# Mutating a minibinder against a plant CHFR domain

The target was a protein from flowering plants, annotated as containing the cysteine-rich domain of the E3 ubiquitin ligase CHFR. The site was largely helical, with hydrophobic side chains interspersed among polar ones and loops alongside.

Target sequence: MSRLHDNVHKIFFLIISHKFLQISERTITRIPFITHEMNRHEQDITQRCIAHMEKTVPDVVAEWLRLFNNREIDRSRMPLNHAEMITASTHVCNDCYDKLVGFLLYWFRITLPRNHLPADVAAREDCWYGYACRTQHHNEDHARKRNHVCRPTRGNHHF

The starting binder, 78 residues long: MSIRELMRELLEKFEREMKRGSFDFERFLAEVDRFFRKHGPGVSDEELLRLYEEFYDEFHEREAYVYFGDVFERLRRR

The two are predicted to dock like this:
């Protein structure tokens, strides 16, 4: 038998054990790139809101992860599949963890009291398509001027 | 059945476990190790590595889909 076969098995075991960690074991230092549909202006606003509260991104993520794990967030309002099966003990890859954090930060943003928002943020009107808006991905002026961290109020009404 | 067909069956089993909440990561690691040690004899080291990489990629995609869906499913929920 080849000694390389034994090494292949051991290497794969180490790789998968390292790449899939429990949600509770993961850390984060910055807002994931995919947050708020990759709208960097909304990400910057979320960072400003967190800083205004004198917290850090890890502080907010840890708090909202606890609420998520304890079923204190209405999971039906989140775009998750099989939401009832996700716990702090669930092993996930980096991409899945970033998606979860993005969903938690969405919830964080929509539950902030209006008087806790910076004045310029509070003044923005909601985009009709909210988080479903595709225009925010290629029109910088639109991406900045309208609030996209909200539910759509108009469906995709194309005939 | 071919190794790849058996791999697909194993991946489908784990996917069902994740959907039902019965997935256990330590058992998953043990079952994957047992599967490839059982079916690896007679396969070159290069092919065995390729099979592991295919399994990892497939598992990664299935896990992401199970927990977070795809873009179209998310868009339909509005």

All structures and changes in binding described here were computed, not measured. Each variant was built on, and compared with, the best design so far, called the baseline. Mutations always refer to the binder.

## Proline in place of Ala64

With proline at 64, the complex was predicted to form less readily. Ala64, in the binder's third helix, had only grazed target Cys96 and Lys99, and the variant could not be placed reliably. Proline lacks a backbone NH and may have distorted the helix.

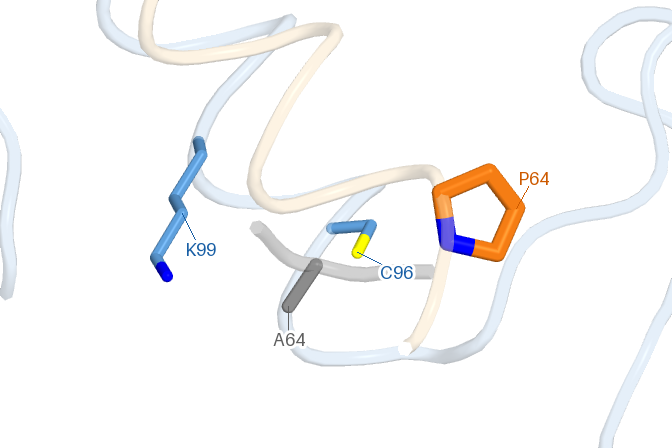
Proline in place of Ala64, overlaid on the earlier pose near target Cys96 and Lys99, with the old side chain gray, the new one orange and target residues blue. The close-ups each come from a single predicted structure, whose polar contacts are dashed; the text follows the consensus of the predictions, so the two can differ.

## Glutamate in place of Leu75

Computationally, the glutamate variant bound more favorably and became the baseline. Leu75, in the binder's terminal loop, had brushed target Ala132. Glutamate made no consistent contact, and binder Glu63 lost its hydrogen bond to the backbone of target Cys93. The contacts did not explain the gain, though a polar residue may suit an exposed loop.

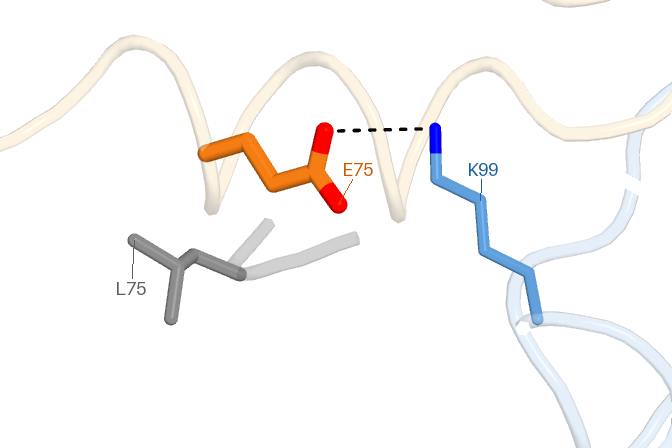
Glutamate in place of Leu75 near target Lys99, with the old binder overlaid on the new pose.

## Leucine in place of Phe59

The predicted outlook for leucine here was likely negative. Both side chains lay against target Phe20 from the third helix, but binder Tyr56 lost contact with target Phe12. Despite gains elsewhere, the smaller leucine perhaps covered Phe20 less well than a ring.

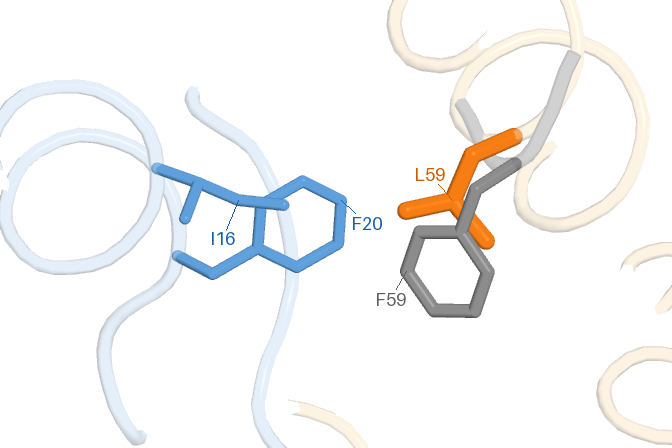
Leucine in place of Phe59, beside target Ile16 and Phe20.

## Methionine in place of Tyr52

Modelled binding worsened with methionine. It preserved this third-helix position's packing against target Val8, His9 and Phe12, but lost tyrosine's hydrogen bond to His9, and binder Leu48 also left that histidine. The site seemed to favor a ring with a polar tip.

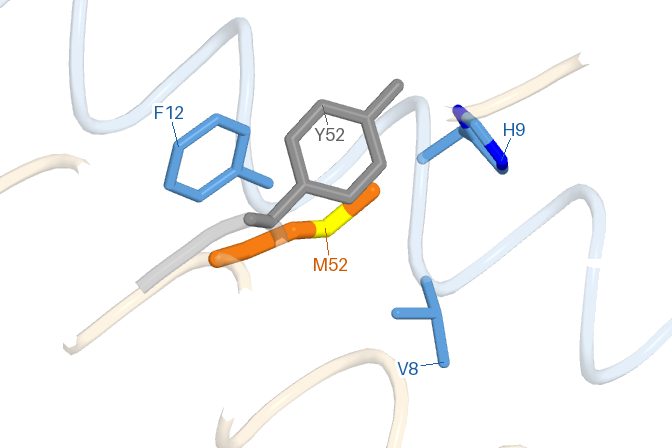
Methionine in place of Tyr52, with target Val8, His9 and Phe12.

## Leucine in place of Tyr56

The leucine variant was predicted to bind more tightly and was carried forward. One helical turn beyond Tyr52, Tyr56 had rested on target Phe12 and Ile16. Leucine kept both and reached Phe20, while binder Phe25 gained contact with Ile16. A compact aliphatic side chain may have let this hydrophobic cluster close more snugly.

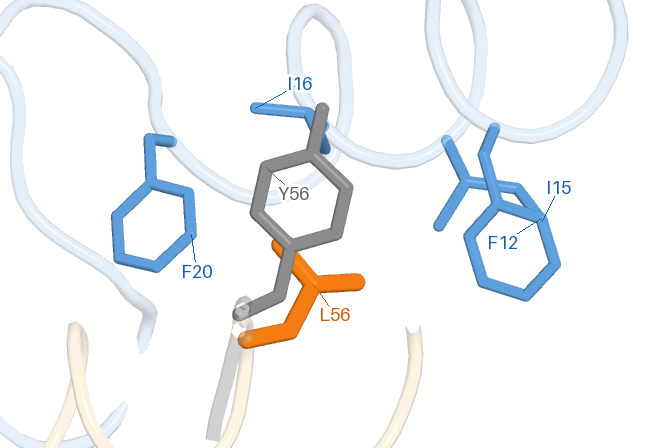
Leucine in place of Tyr56, among target Phe12, Ile15, Ile16 and Phe20.

## Phenylalanine in place of Leu49, glutamate in place of His60

With both third-helix mutations, the complex was expected to form more readily, and the pair entered the baseline. Leu49 had touched target Val8 and Phe12, whereas phenylalanine met only Phe12. Glu60 retained histidine's contact with target Cys93, added Phe20, and formed a salt bridge with Lys19. Binder Glu63 regained its bond to Cys93, while binder Tyr65 and Tyr67 lost backbone hydrogen bonds to target Asn81. Charge pairing plausibly helped, but neither mutation was tested alone.

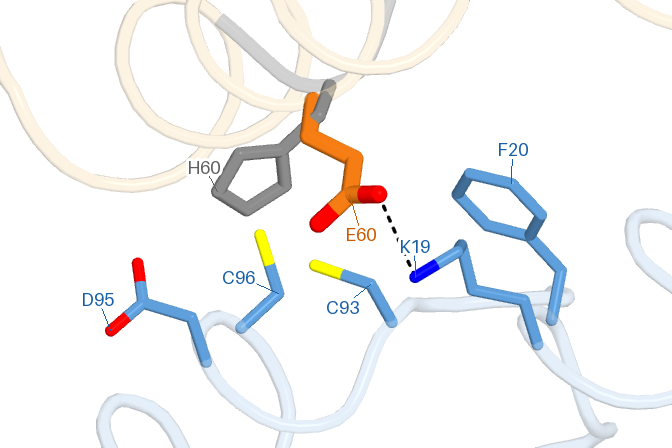
Glutamate in place of His60, near target Lys19, Phe20 and Cys93.

## Tyrosine in place of Phe68

In the calculation, the tyrosine variant bound less favorably. Phe68, late in the third helix, had nestled among target Ile86, Cys96, Lys99 and Leu100. Tyrosine gained a hydrogen bond to the Cys96 backbone but lost Ile86. That bond may not have repaid the cost of putting a hydroxyl in mostly nonpolar surroundings.

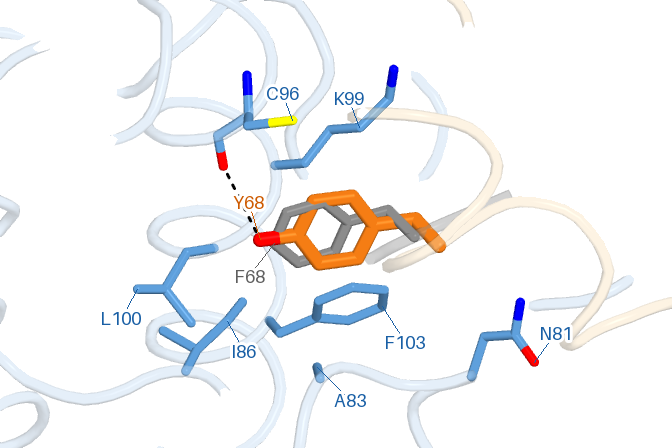
Tyrosine in place of Phe68, with target Ile86, Cys96, Lys99 and Leu100.

## Tryptophan in place of Glu63

The computed outlook for tryptophan was strongly negative. From the third helix, Glu63 had packed against target Phe20, Val92 and Cys96 and hydrogen-bonded to the Cys93 backbone. Tryptophan kept only Val92 and Cys96, and the binder's second helix lost contacts with target Phe13 and Ile16. The bulky ring probably disturbed the fit while removing a useful acceptor.

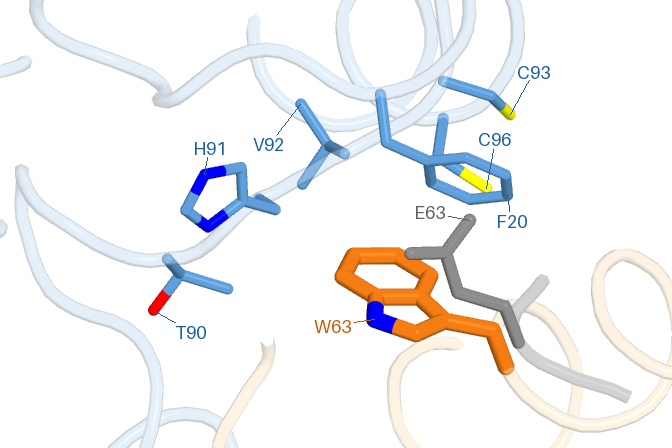
Tryptophan in place of Glu63, near target Phe20, Val92, Cys93 and Cys96.

## Glutamine in place of Arg77

Predicted binding held with glutamine, so the baseline stayed. Arg77, in the terminal loop, had merely skimmed target Asn156 and His158, and glutamine found no stable partner. Those glancing contacts apparently mattered little.

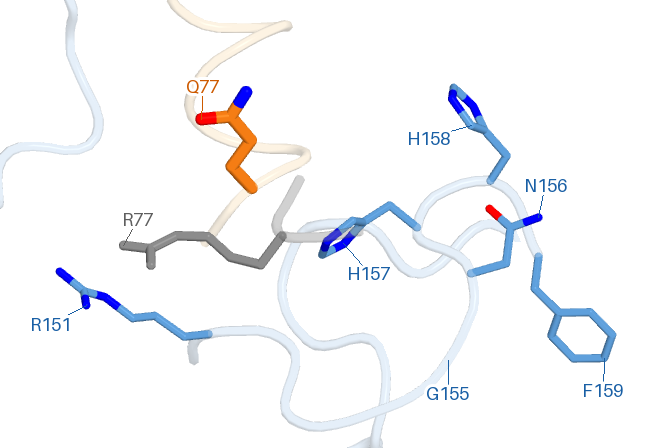
Glutamine in place of Arg77, near target Asn156 and His158.

## Alanine in place of Tyr67

The alanine variant was expected to bind less tightly. Tyr67, in the third helix, had covered target Ile86 and Thr90. Alanine gave up both, and neighboring Phe68 also lost Ile86. A restored backbone hydrogen bond to target Asn81 seemingly could not replace that packing.

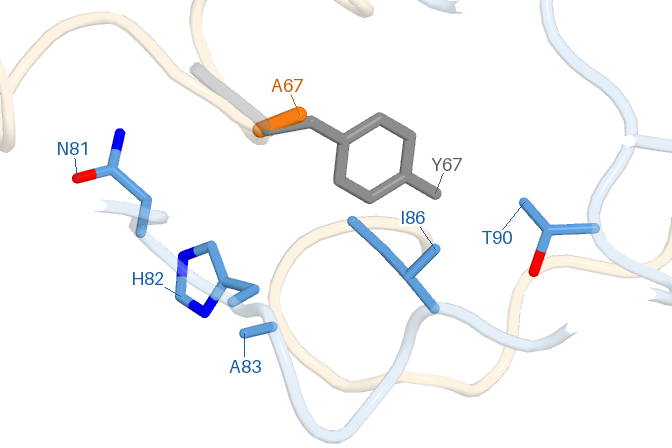
Alanine in place of Tyr67, with target Asn81, Ile86 and Thr90.

## Glutamate in place of Arg77

With glutamate at 77, the complex was predicted to form about as readily. Arginine's marginal contacts disappeared and no lasting ones replaced them, suggesting that charge here was unimportant.

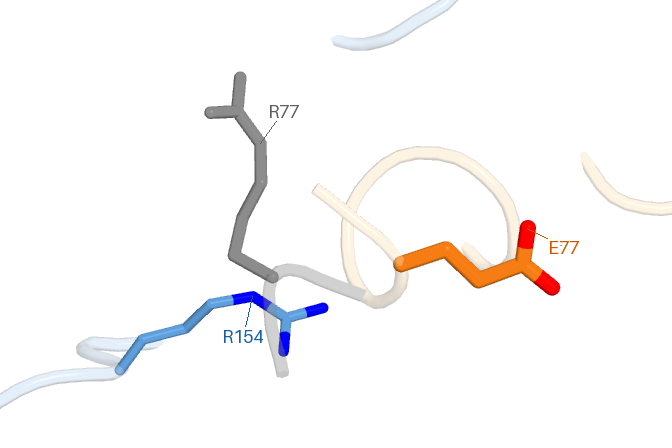
Glutamate in place of Arg77 near target Arg154, with the old binder overlaid on the new pose.

## Tyrosine in place of Phe25, lysine in place of Glu75

Computationally, this double variant bound less favorably. Phe25, in the second helix, had contacted target Ile16, Phe20 and His91. Tyrosine lost Ile16, as did binder Phe28. Glu75 had settled against target Tyr131 in the current baseline, whereas lysine only grazed Arg134. Looser packing around Ile16 was a plausible cause, but the two effects were not separated.

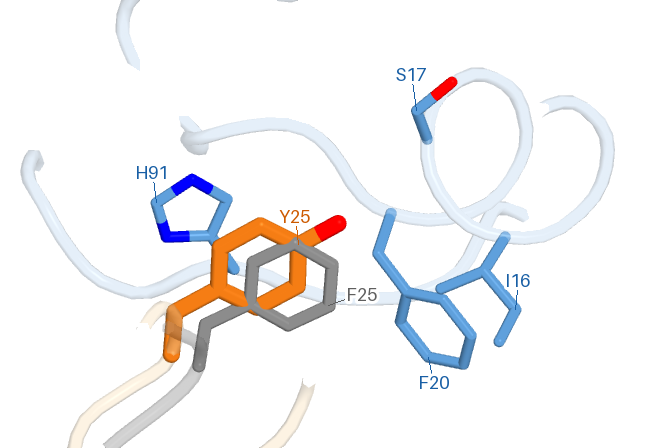
Tyrosine in place of Phe25, near target Ile16, Phe20 and His91.

## Valine in place of Arg77

The modelled outlook for valine was likely neutral. It traded arginine's faint contacts for an equally faint one with target Arg134, again suggesting a position peripheral to the interface.

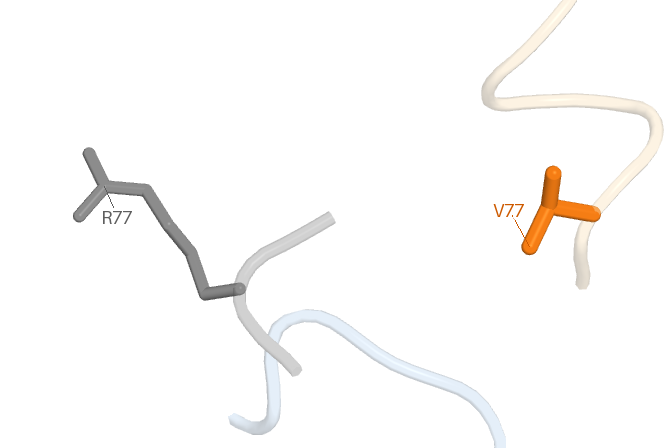
Valine in place of Arg77, with the old binder overlaid on the new pose and no target residue close enough to draw.

## Arginine in place of Phe25, leucine in place of Phe49

Predicted binding worsened sharply with this pair. Arg25 hydrogen-bonded to the backbone of target Ser17 and Phe20 but lost Ile16. Leu49, the starting residue, touched target Val8 and Phe12 again. Binder Glu60 and Glu63 both lost their packing against Phe20. A charge inside the hydrophobic cluster may have been costly, though the reversion at 49 could also have contributed.

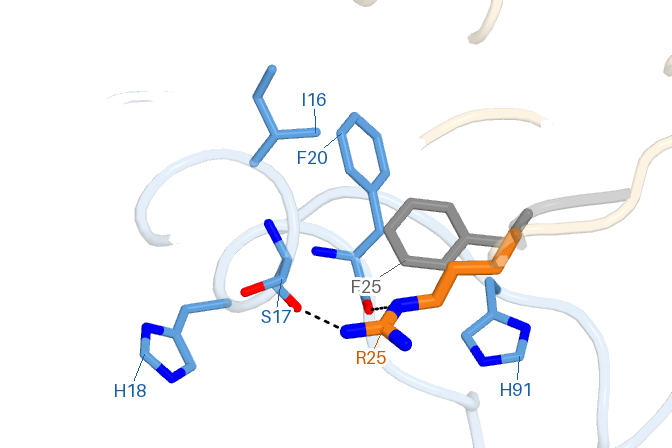
Arginine in place of Phe25, near target Ile16, Ser17, Phe20 and His91.

## Tyrosine in place of Leu48

The tyrosine variant was predicted to bind much less tightly. Like Leu48, early in the third helix, it lay against target His5, Val8 and His9, and it even added a hydrogen bond to His9. Binder Glu60 lost its packing against target Lys19, but the contacts hardly explained so large a drop. The ring may have been too big.

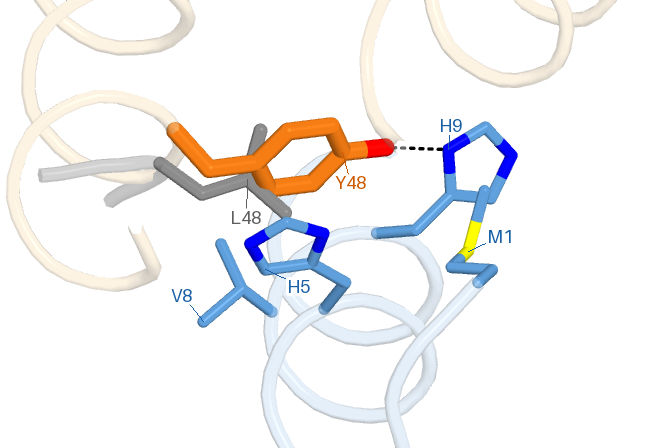
Tyrosine in place of Leu48, with target His5, Val8 and His9.

## Tyrosine in place of Arg20

With tyrosine at 20, the complex was expected to form about as readily. Both side chains barely reached target Met85 from the binder's first helix, which probably left their chemistry little influence.

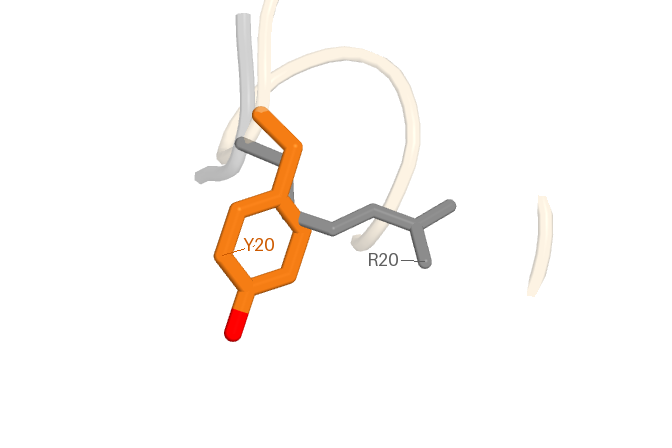
Tyrosine in place of Arg20, with no target residue close enough to draw.

## Arginine in place of Phe59, valine in place of Arg74

In the calculation, this variant bound far less favorably. Phe59 had rested on target Phe20, and Arg74, in the terminal loop, on target Pro79. No trustworthy pose emerged, so new contacts could not be assigned. The earlier leucine result cast suspicion on losing the ring at 59, without clearing valine.

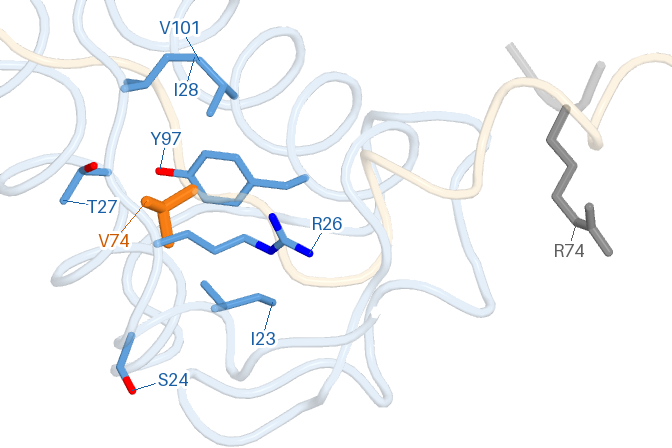
Valine in place of Arg74, overlaid on the earlier pose near target Ile23, Arg26, Tyr97 and Val101.

## Arginine in place of Glu75

The predicted outlook for arginine was likely neutral, and glutamate stayed. Arginine left target Tyr131 and just brushed target Glu37. The earlier gain at 75 therefore seemed to reflect removing leucine more than adding negative charge.

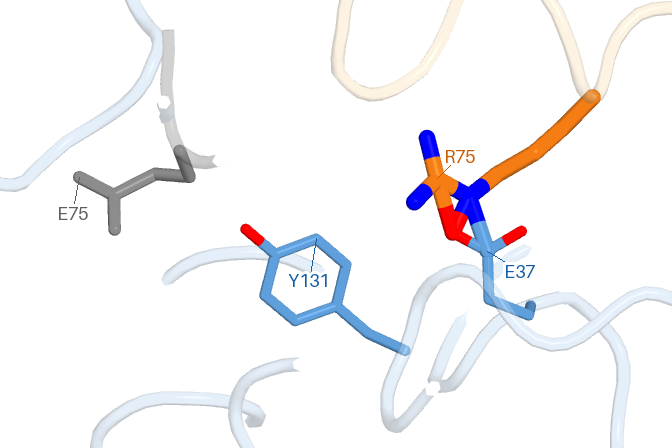
Arginine in place of Glu75 near target Glu37 and Tyr131, with the old binder overlaid on the new pose.

## Lysine in place of Leu29, leucine in place of Arg74

Modelled binding held with this pair, which was not adopted. In the second helix, Lys29 kept leucine's contacts with target Phe13 and Ile16, presumably through its hydrocarbon stem, and added a hydrogen bond to Ser17. Leu74 lost arginine's contact with target Pro79. Both changes may have been harmless, or they may have offset each other.

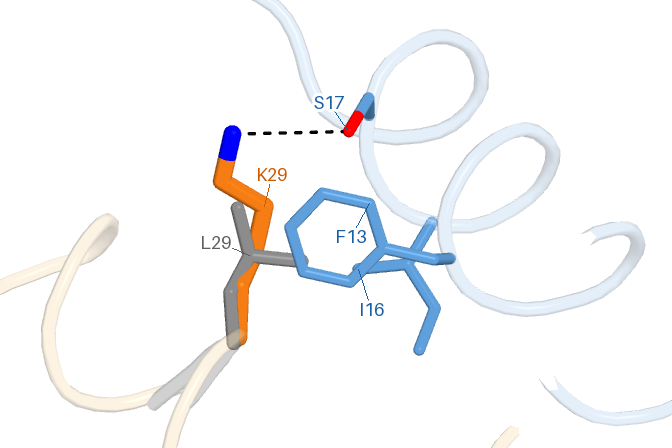
Lysine in place of Leu29, with target Phe13, Ile16 and Ser17.

## The final design

The best design carried Phe49, Leu56, Glu60 and Glu75. It had a confidently modelled interface and was predicted to bind far better than the starting binder.

Final sequence: MSIRELMRELLEKFEREMKRGSFDFERFLAEVDRFFRKHGPGVSDEELFRLYEEFLDEFEEREAYVYFGDVFERERRR

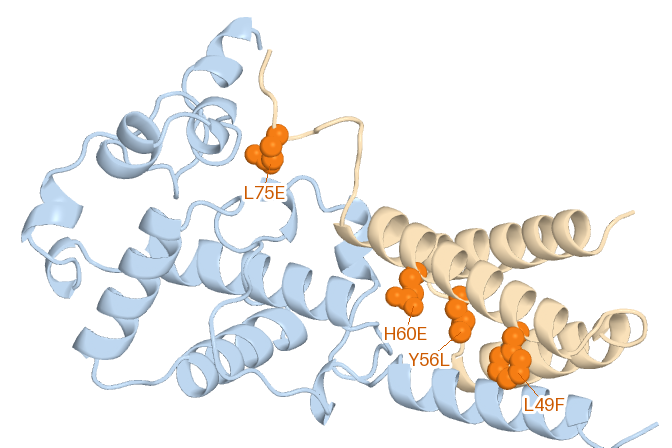
The final complex, with the target pale blue, the binder pale orange and side chains that differ from the start as orange spheres.

## What this target wants from a binder

The predictions favored close hydrophobic packing along target Val8, Phe12, Ile16 and Phe20. On the binder, that meant leucine at 48 and 56, tyrosine at 52 to hydrogen-bond with target His9, and phenylalanine at 59. Phe25 and Phe49 belonged to the same surface, but were only varied alongside other mutations. Around target Ile86, binder Tyr67 and Phe68 were preferred to the replacements tried.

The favored polar contacts came from binder Glu63, bonded to the target Cys93 backbone, and probably Glu60, paired with target Lys19. Binder positions 20 and 77 were tolerant, and 75 did better with glutamate or arginine than with leucine.

The predictions argued against proline at 64, bulky rings at 48, 56 or 63 and, less certainly, arginine at 25 or 59. An added hydrogen bond was no guarantee of better predicted binding, particularly when hydrophobic packing was lost with it.